# Side-chain replacements in a minibinder against a Pseudomonas DUF2513 protein

The target is a DUF2513 domain-containing protein from Pseudomonas.

Target sequence: MVRDKNFAKSILQFVEMHDQSRGVNTDMAKLALINYPAMGDSFNYHLDLLVGGGYLRREFTADHAQSFLLLTWTGHDLLETL

Starting minibinder: NNSNSPFSERSEEEKANTRKRLQAFKDKIFQKKKKVADLAEKTKDPEKKKQLRKAARSLVEEMKSIESFIESL

Structure prediction before any mutation:
Amino acid sequence: MVRDKNFAKSILQFVEMHDQSRGVNTDMAKLALINYPAMGDSFNYHLDLLVGGGYLRREFTADHAQSFLLLTWTGHDLLETL
Amino acid sequence: NNSNSPFSERSEEEKANTRKRLQAFKDKIFQKKKKVADLAEKTKDPEKKKQLRKAARSLVEEMKSIESFIESL
């Protein structure tokens, strides 16, 4: 997999735009941002990079069936440069 | 609608496909909400019943968020 800065930006933008009190549902973000099912792997790859880099925080429900994405301070800063 | 959104660059066919996927996901959330609400109705413990009803309300809020995004495409 190769890092796509435009796709990473799209993920950060989606989370910023659709933020709720609990963040953005990860599955909603994925389904909204992919144009075809095979892009799901690219979404997961970029999400892992953004969470691992501290630009997004991922919070799971107690049963781990769902998670929510929150844009961090450094995530806001990164989005402003992209 | 929003020219700065990555979604504004999509064709009408791509938007339609996105709506279909999100509608299917919303339907899955609806089915989960029904199961949680049915369980809440069967639950006798007042504290557990309250927690299940809160979970059902959260699922309704997720459905509303999905609907709002679909309308914005």

Every structure and every effect on binding described here is computed, and none has been measured.

## R10Q

Replacing the binder's loop arginine with glutamine, R10Q, is predicted to weaken binding. R10 hydrogen-bonds to target N35 and to the backbone of target A32 and L33. The candidate cannot be placed reliably, so its contacts are unknown, but a shorter, neutral side chain may serve those partners less well. The starting design stays.

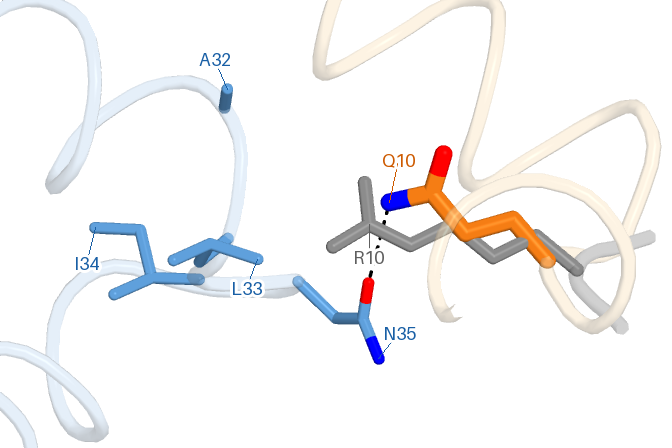
R10Q beside target A32, L33, I34 and N35, with the old side chain gray, the new one orange and target residues blue. Only one of the repeated predictions is pictured each time, with dashes for its possible hydrogen bonds; only those that persist from model to model count as bonds in the text.

## I66T

With I66T, in the binder's third helix, predicted binding is essentially unchanged. Threonine rests against target M28 just as isoleucine does. Their similar branched shapes may be enough for this contact despite the added hydroxyl. The replacement is not kept.

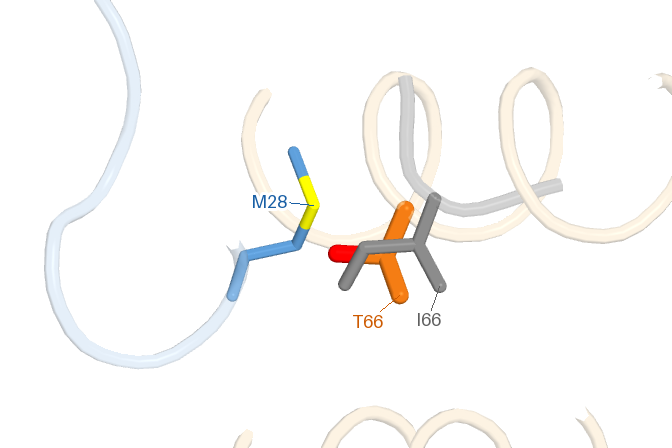
I66T next to target M28.

## F25Y

Predicted affinity falls with F25Y, in the binder's second helix. The phenylalanine ring lies against target N25, D27, M28 and L31. Tyrosine adds only a hydroxyl, but this candidate's modelled position is too uncertain for contacts to explain the loss. F25 remains.

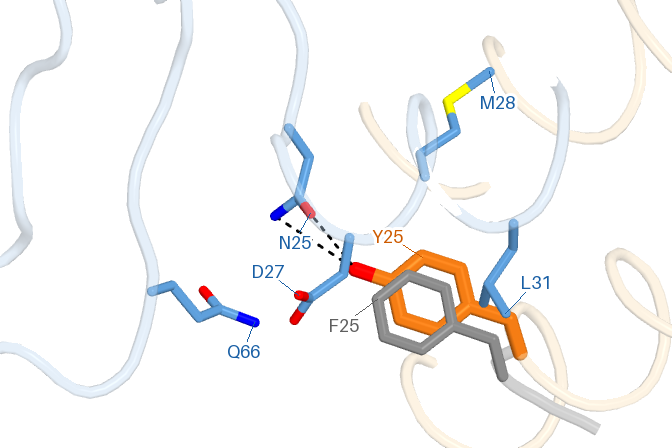
F25Y among target N25, D27, M28, L31 and Q66.

## R10K

R10K, in the binder's loop, is far superior to the starting design by the score. Lysine keeps the hydrogen bonds to target N35 and the A32 backbone, and exchanges the backbone of target L33 for that of I34. Nearby, binder R21 trades its hydrogen bond to the target L31 backbone for packing against that residue.

Backbone carbonyl oxygens are good partners for a positive charge, and lysine's compact tip may fit among these better than arginine's broad, flat one. This candidate becomes the best design so far.

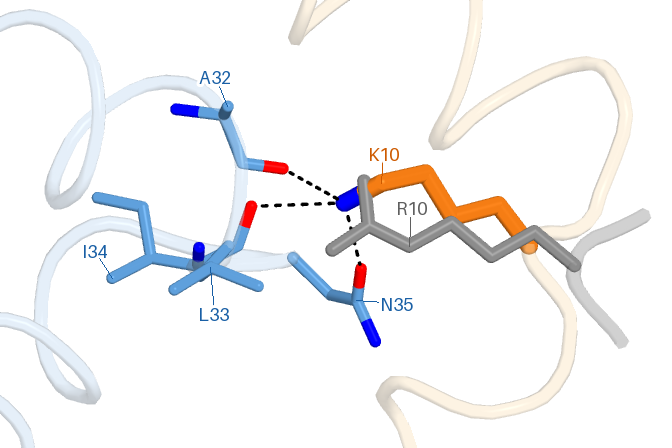
R10K alongside target A32, L33, I34 and N35.

## E62T

Adding E62T, in the binder's third helix, improves predicted binding. Glutamate leans on target F68, whereas threonine contacts target N25 and hydrogen-bonds to target Q66. Its neighbors join in: binder S58 gains hydrogen bonds to target R22 and Q66, and binder L59 settles against Q66.

A short, neutral side chain may let this stretch of helix sit more snugly on a polar patch. R10K+E62T is now the best design so far.

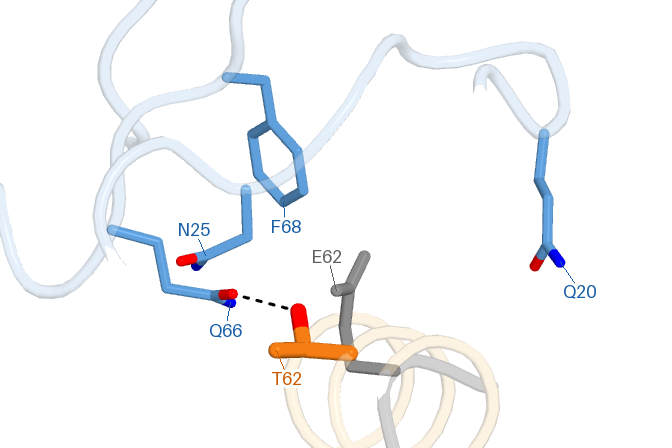
E62T with target Q20, N25, Q66 and F68.

## S68Q

S68Q, in the binder's third helix, leaves predicted affinity about level. Serine has no lasting contact with the target, and the longer glutamine only grazes target Q20, apparently too lightly to matter. Serine stays.

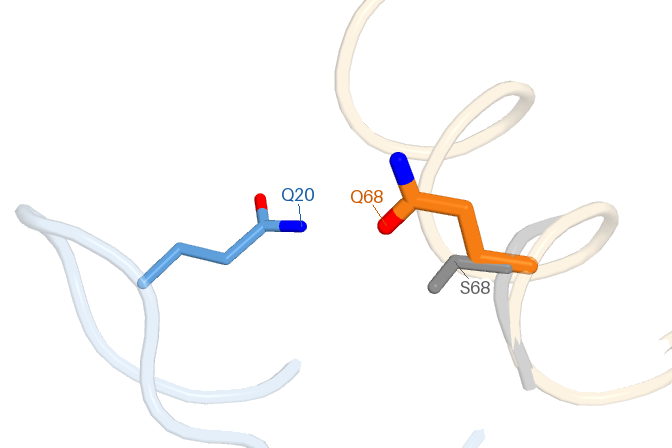
S68Q near target Q20.

## N4G

The candidate with N4G, in a loop near the binder's N terminus, roughly ties the best design so far by the score. Asparagine just brushes target K9, and glycine gives up that touch, which seems to contribute little. N4G is set aside.

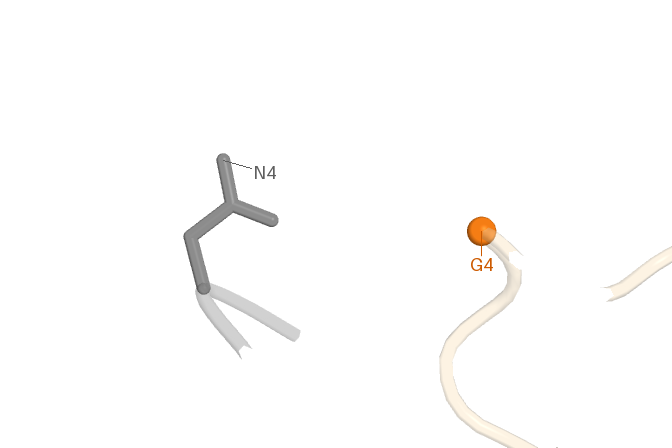
N4G with the old binder laid onto the new pose and no target residue close enough to draw.

## L22R

Predicted affinity falls sharply with L22R, in the binder's second helix. Leucine nestles against target M28, L31 and A32, all nonpolar. No dependable arrangement emerges for the arginine candidate. A likely cause is that a long, charged side chain crowds this patch and sheds water without finding a compensating partner. L22 is retained.

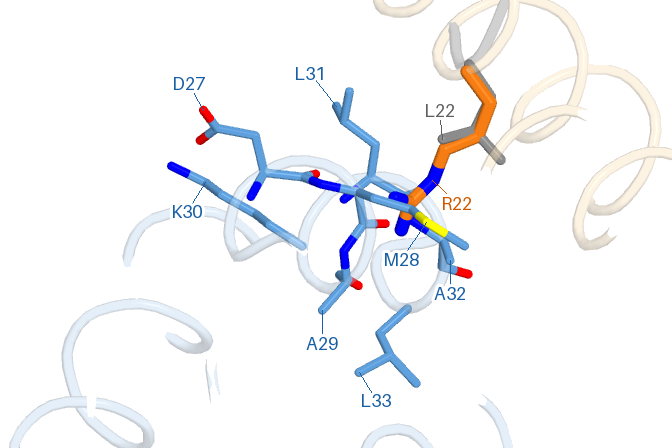
L22R laid onto the earlier design's pose, with target residues including M28, L31 and A32.

## F25Y revisited

Made this time on the R10K+E62T binder, F25Y leaves predicted binding about unchanged. Tyrosine still lies against target N25, D27 and L31 and adds hydrogen bonds to N25 and D27, but it loses target M28. Binder P6 also picks up target L33.

The polar gains may merely offset the lost nonpolar contact. Since the same replacement is inferior by the score in the starting design, its effect appears to depend on the surrounding sequence. It is not carried forward.

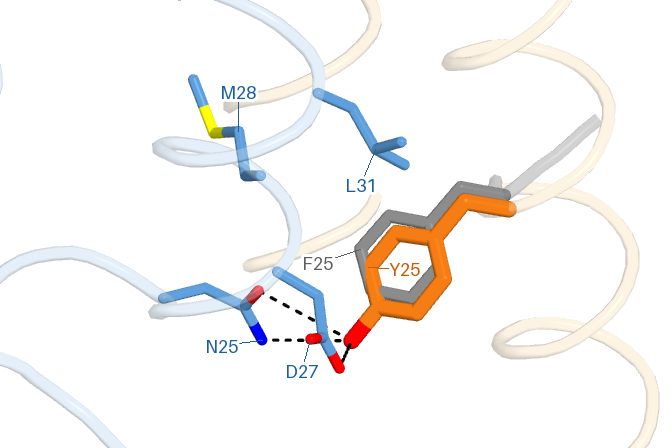
F25Y against target N25, D27, M28 and L31.

## K10P

K10P, in the binder's loop, is predicted to weaken binding greatly. Lysine's hydrogen bonds to target N35 and the A32 and I34 backbone vanish, and proline forms nothing lasting in their place. Binder R21 regains its bond to the target L31 backbone, while binder S58 loses its bond to target R22. Proline cannot donate a hydrogen bond and may also distort the loop. K10 stays.

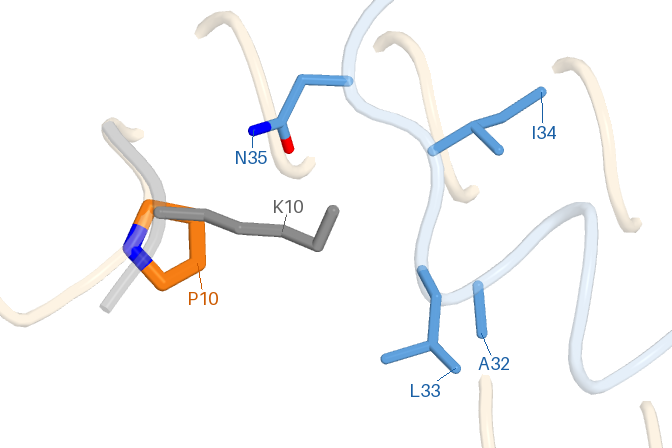
K10P beside target A32, L33, I34 and N35.

## I66V

Trimming the binder's third-helix isoleucine with I66V has little effect on predicted affinity. Valine preserves the contact with target M28, though binder S58 loses its hydrogen bond to target R22. Together with I66T, this suggests that a smaller branched side chain suffices here but offers no advantage. I66 is kept.

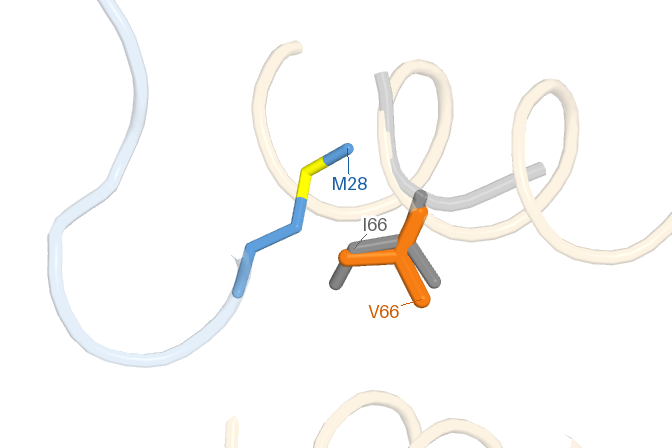
I66V next to target M28.

## E14Q

Predicted binding holds about steady with E14Q, in the binder's second helix. Glutamate and glutamine both rest against target N35, so the contact seems to depend on their shared shape more than on charge. The replacement is not adopted.

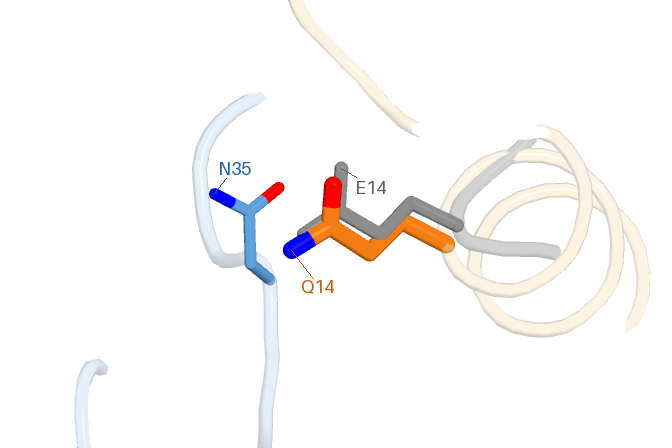
E14Q next to target N35.

## F69H

F69H, near the end of the binder's third helix, is far inferior by the score. Phenylalanine sits among target F14, H18, M28 and A32, while the histidine candidate has no trustworthy placement. Histidine is also aromatic, but its smaller, more polar ring is probably a poor match for this largely hydrophobic surface. F69 remains.

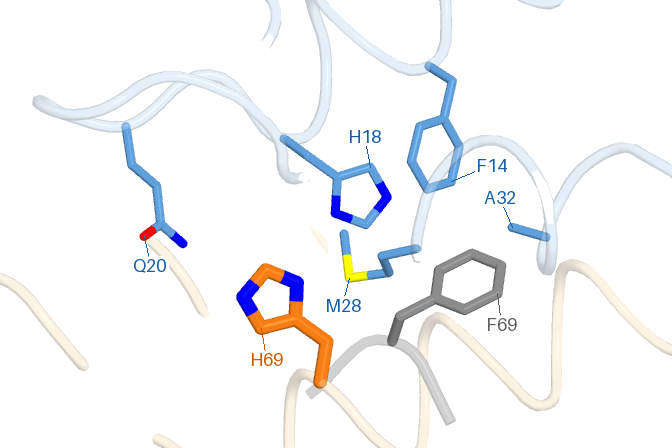
F69H among target F14, H18, Q20, M28 and A32.

## F25L

With F25L, in the binder's second helix, predicted affinity hardly moves. Leucine maintains contact with target D27, M28 and L31 but not N25, and binder R21 loses its hydrogen bond to the target I34 backbone. Nonpolar bulk appears sufficient here even without a ring. The best design so far keeps phenylalanine.

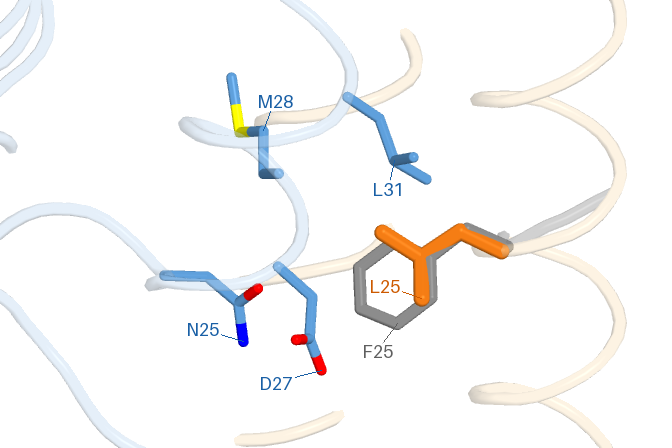
F25L against target N25, D27, M28 and L31.

## L59M

L59M, in the binder's third helix, comes out about even by the score. Leucine's packing against target Q66 gives way to glancing contacts with target D63, A65 and Q66, and the hydrogen bond from binder S58 to target R22 is lost. The flexible methionine reaches more residues, seemingly without gripping any. L59 stays.

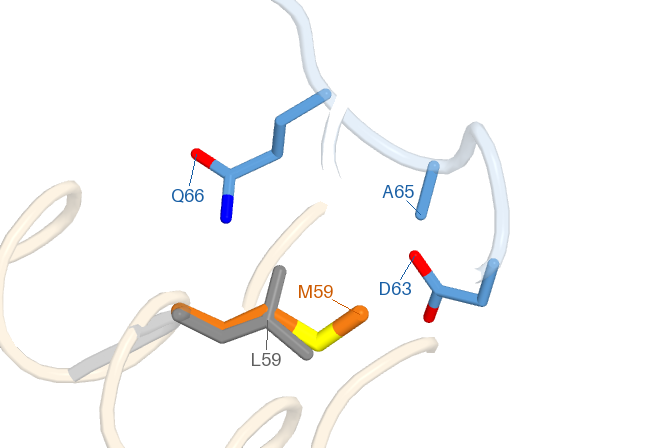
L59M near target D63, A65 and Q66.

## S68N

Predicted binding is practically unchanged by S68N, in the binder's third helix. Neither serine nor asparagine engages the target consistently. As with S68Q, the position appears too peripheral to matter, and the replacement is dropped.

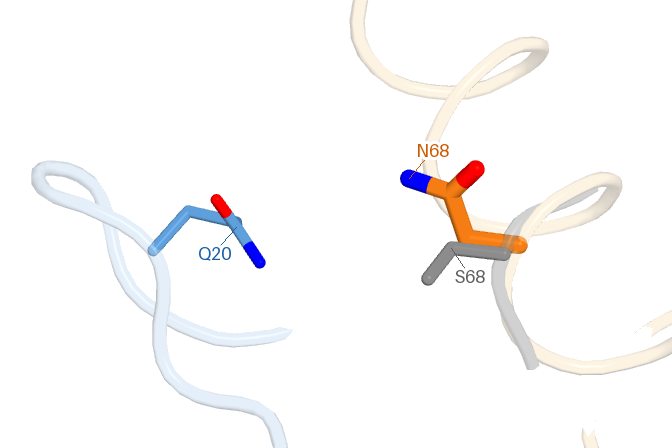
S68N near target Q20.

## F69N

F69N, in the binder's third helix, severely reduces predicted binding. It removes the ring that meets target F14, H18, M28 and A32, and the resulting complex is too uncertain to interpret. Asparagine, like histidine, is smaller and more polar than phenylalanine, which supports the inference that this site needs a large hydrophobic group. F69 is retained.

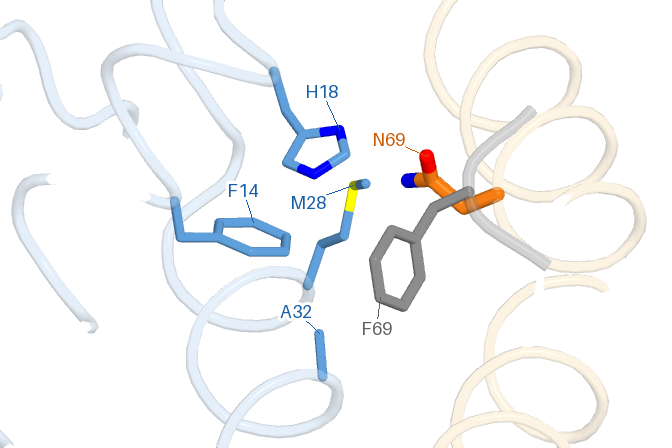
F69N laid onto the earlier design's pose, with target F14, H18, M28 and A32.

## S65E

Predicted affinity rises with S65E, in the binder's third helix. Serine lies against target M28, whereas glutamate forms a salt bridge with target R22. That arginine also gains a salt bridge with binder E61 and a hydrogen bond with binder T62. Elsewhere, binder R21 recovers its bond to the target L31 backbone, and binder F69 loses contact with target M28.

Binder positions 61 and 65 are about a helical turn apart, so their negative charges can face the same positive side chain, a plausible source of the gain. S65E is carried forward.

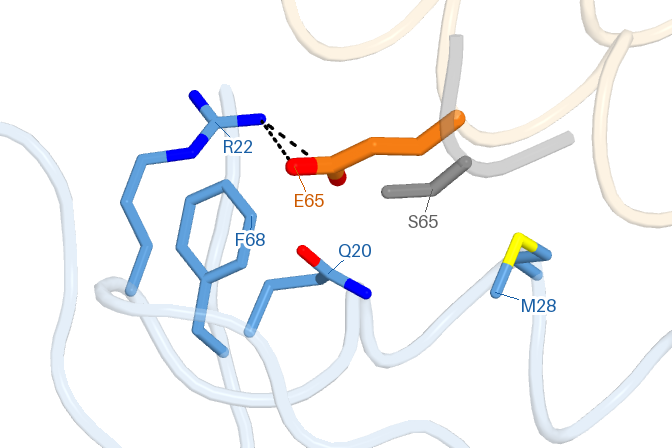
S65E with target Q20, R22, M28 and F68.

## The resulting design

The best design overall carries R10K+E62T+S65E. It is far superior to the starting design by the score, and its interface is predicted with confidence.

Final sequence: NNSNSPFSEKSEEEKANTRKRLQAFKDKIFQKKKKVADLAEKTKDPEKKKQLRKAARSLVETMKEIESFIESL

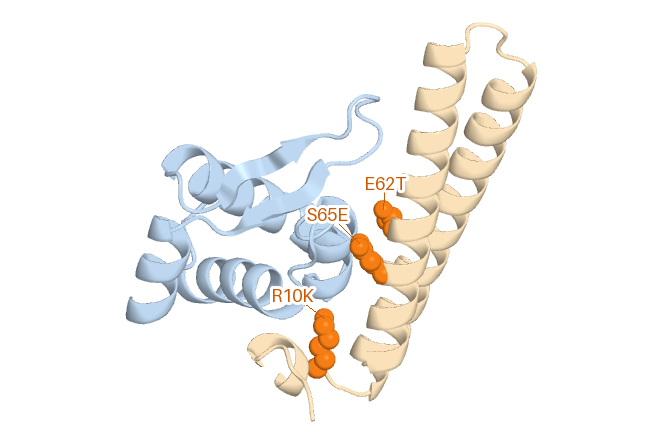
The whole final complex, with the target pale blue, the binder pale orange and the side chains of R10K+E62T+S65E as orange spheres.

## What this target wants from a binder

The predictions favor hydrophobic cover for the target surface around F14, M28, L31 and A32, supplied by binder F7, L22, F25, I66 and F69. Leucine at 22 and phenylalanine at 69 appear especially important. Position 25 also accepts leucine, and position 66 tolerates smaller branched residues.

Around that patch, the predictions favor well-matched polar groups. Lysine is the best residue tried at binder position 10, where it joins binder R21 in donating hydrogen bonds to the target's backbone. On the binder's third helix, threonine at 62 and glutamate at 65 work with S58 and E61 to engage target R22 and Q66. The placement of charge seems to matter, since predicted binding improves both on removing a glutamate at 62 and on adding one at 65.

The replacements to avoid, by these predictions, are arginine at binder position 22, smaller polar residues at 69, and proline or glutamine at 10. Tyrosine at 25 is neutral at best, and the changes tried at 4, 14, 59 and 68 bring no predicted gain.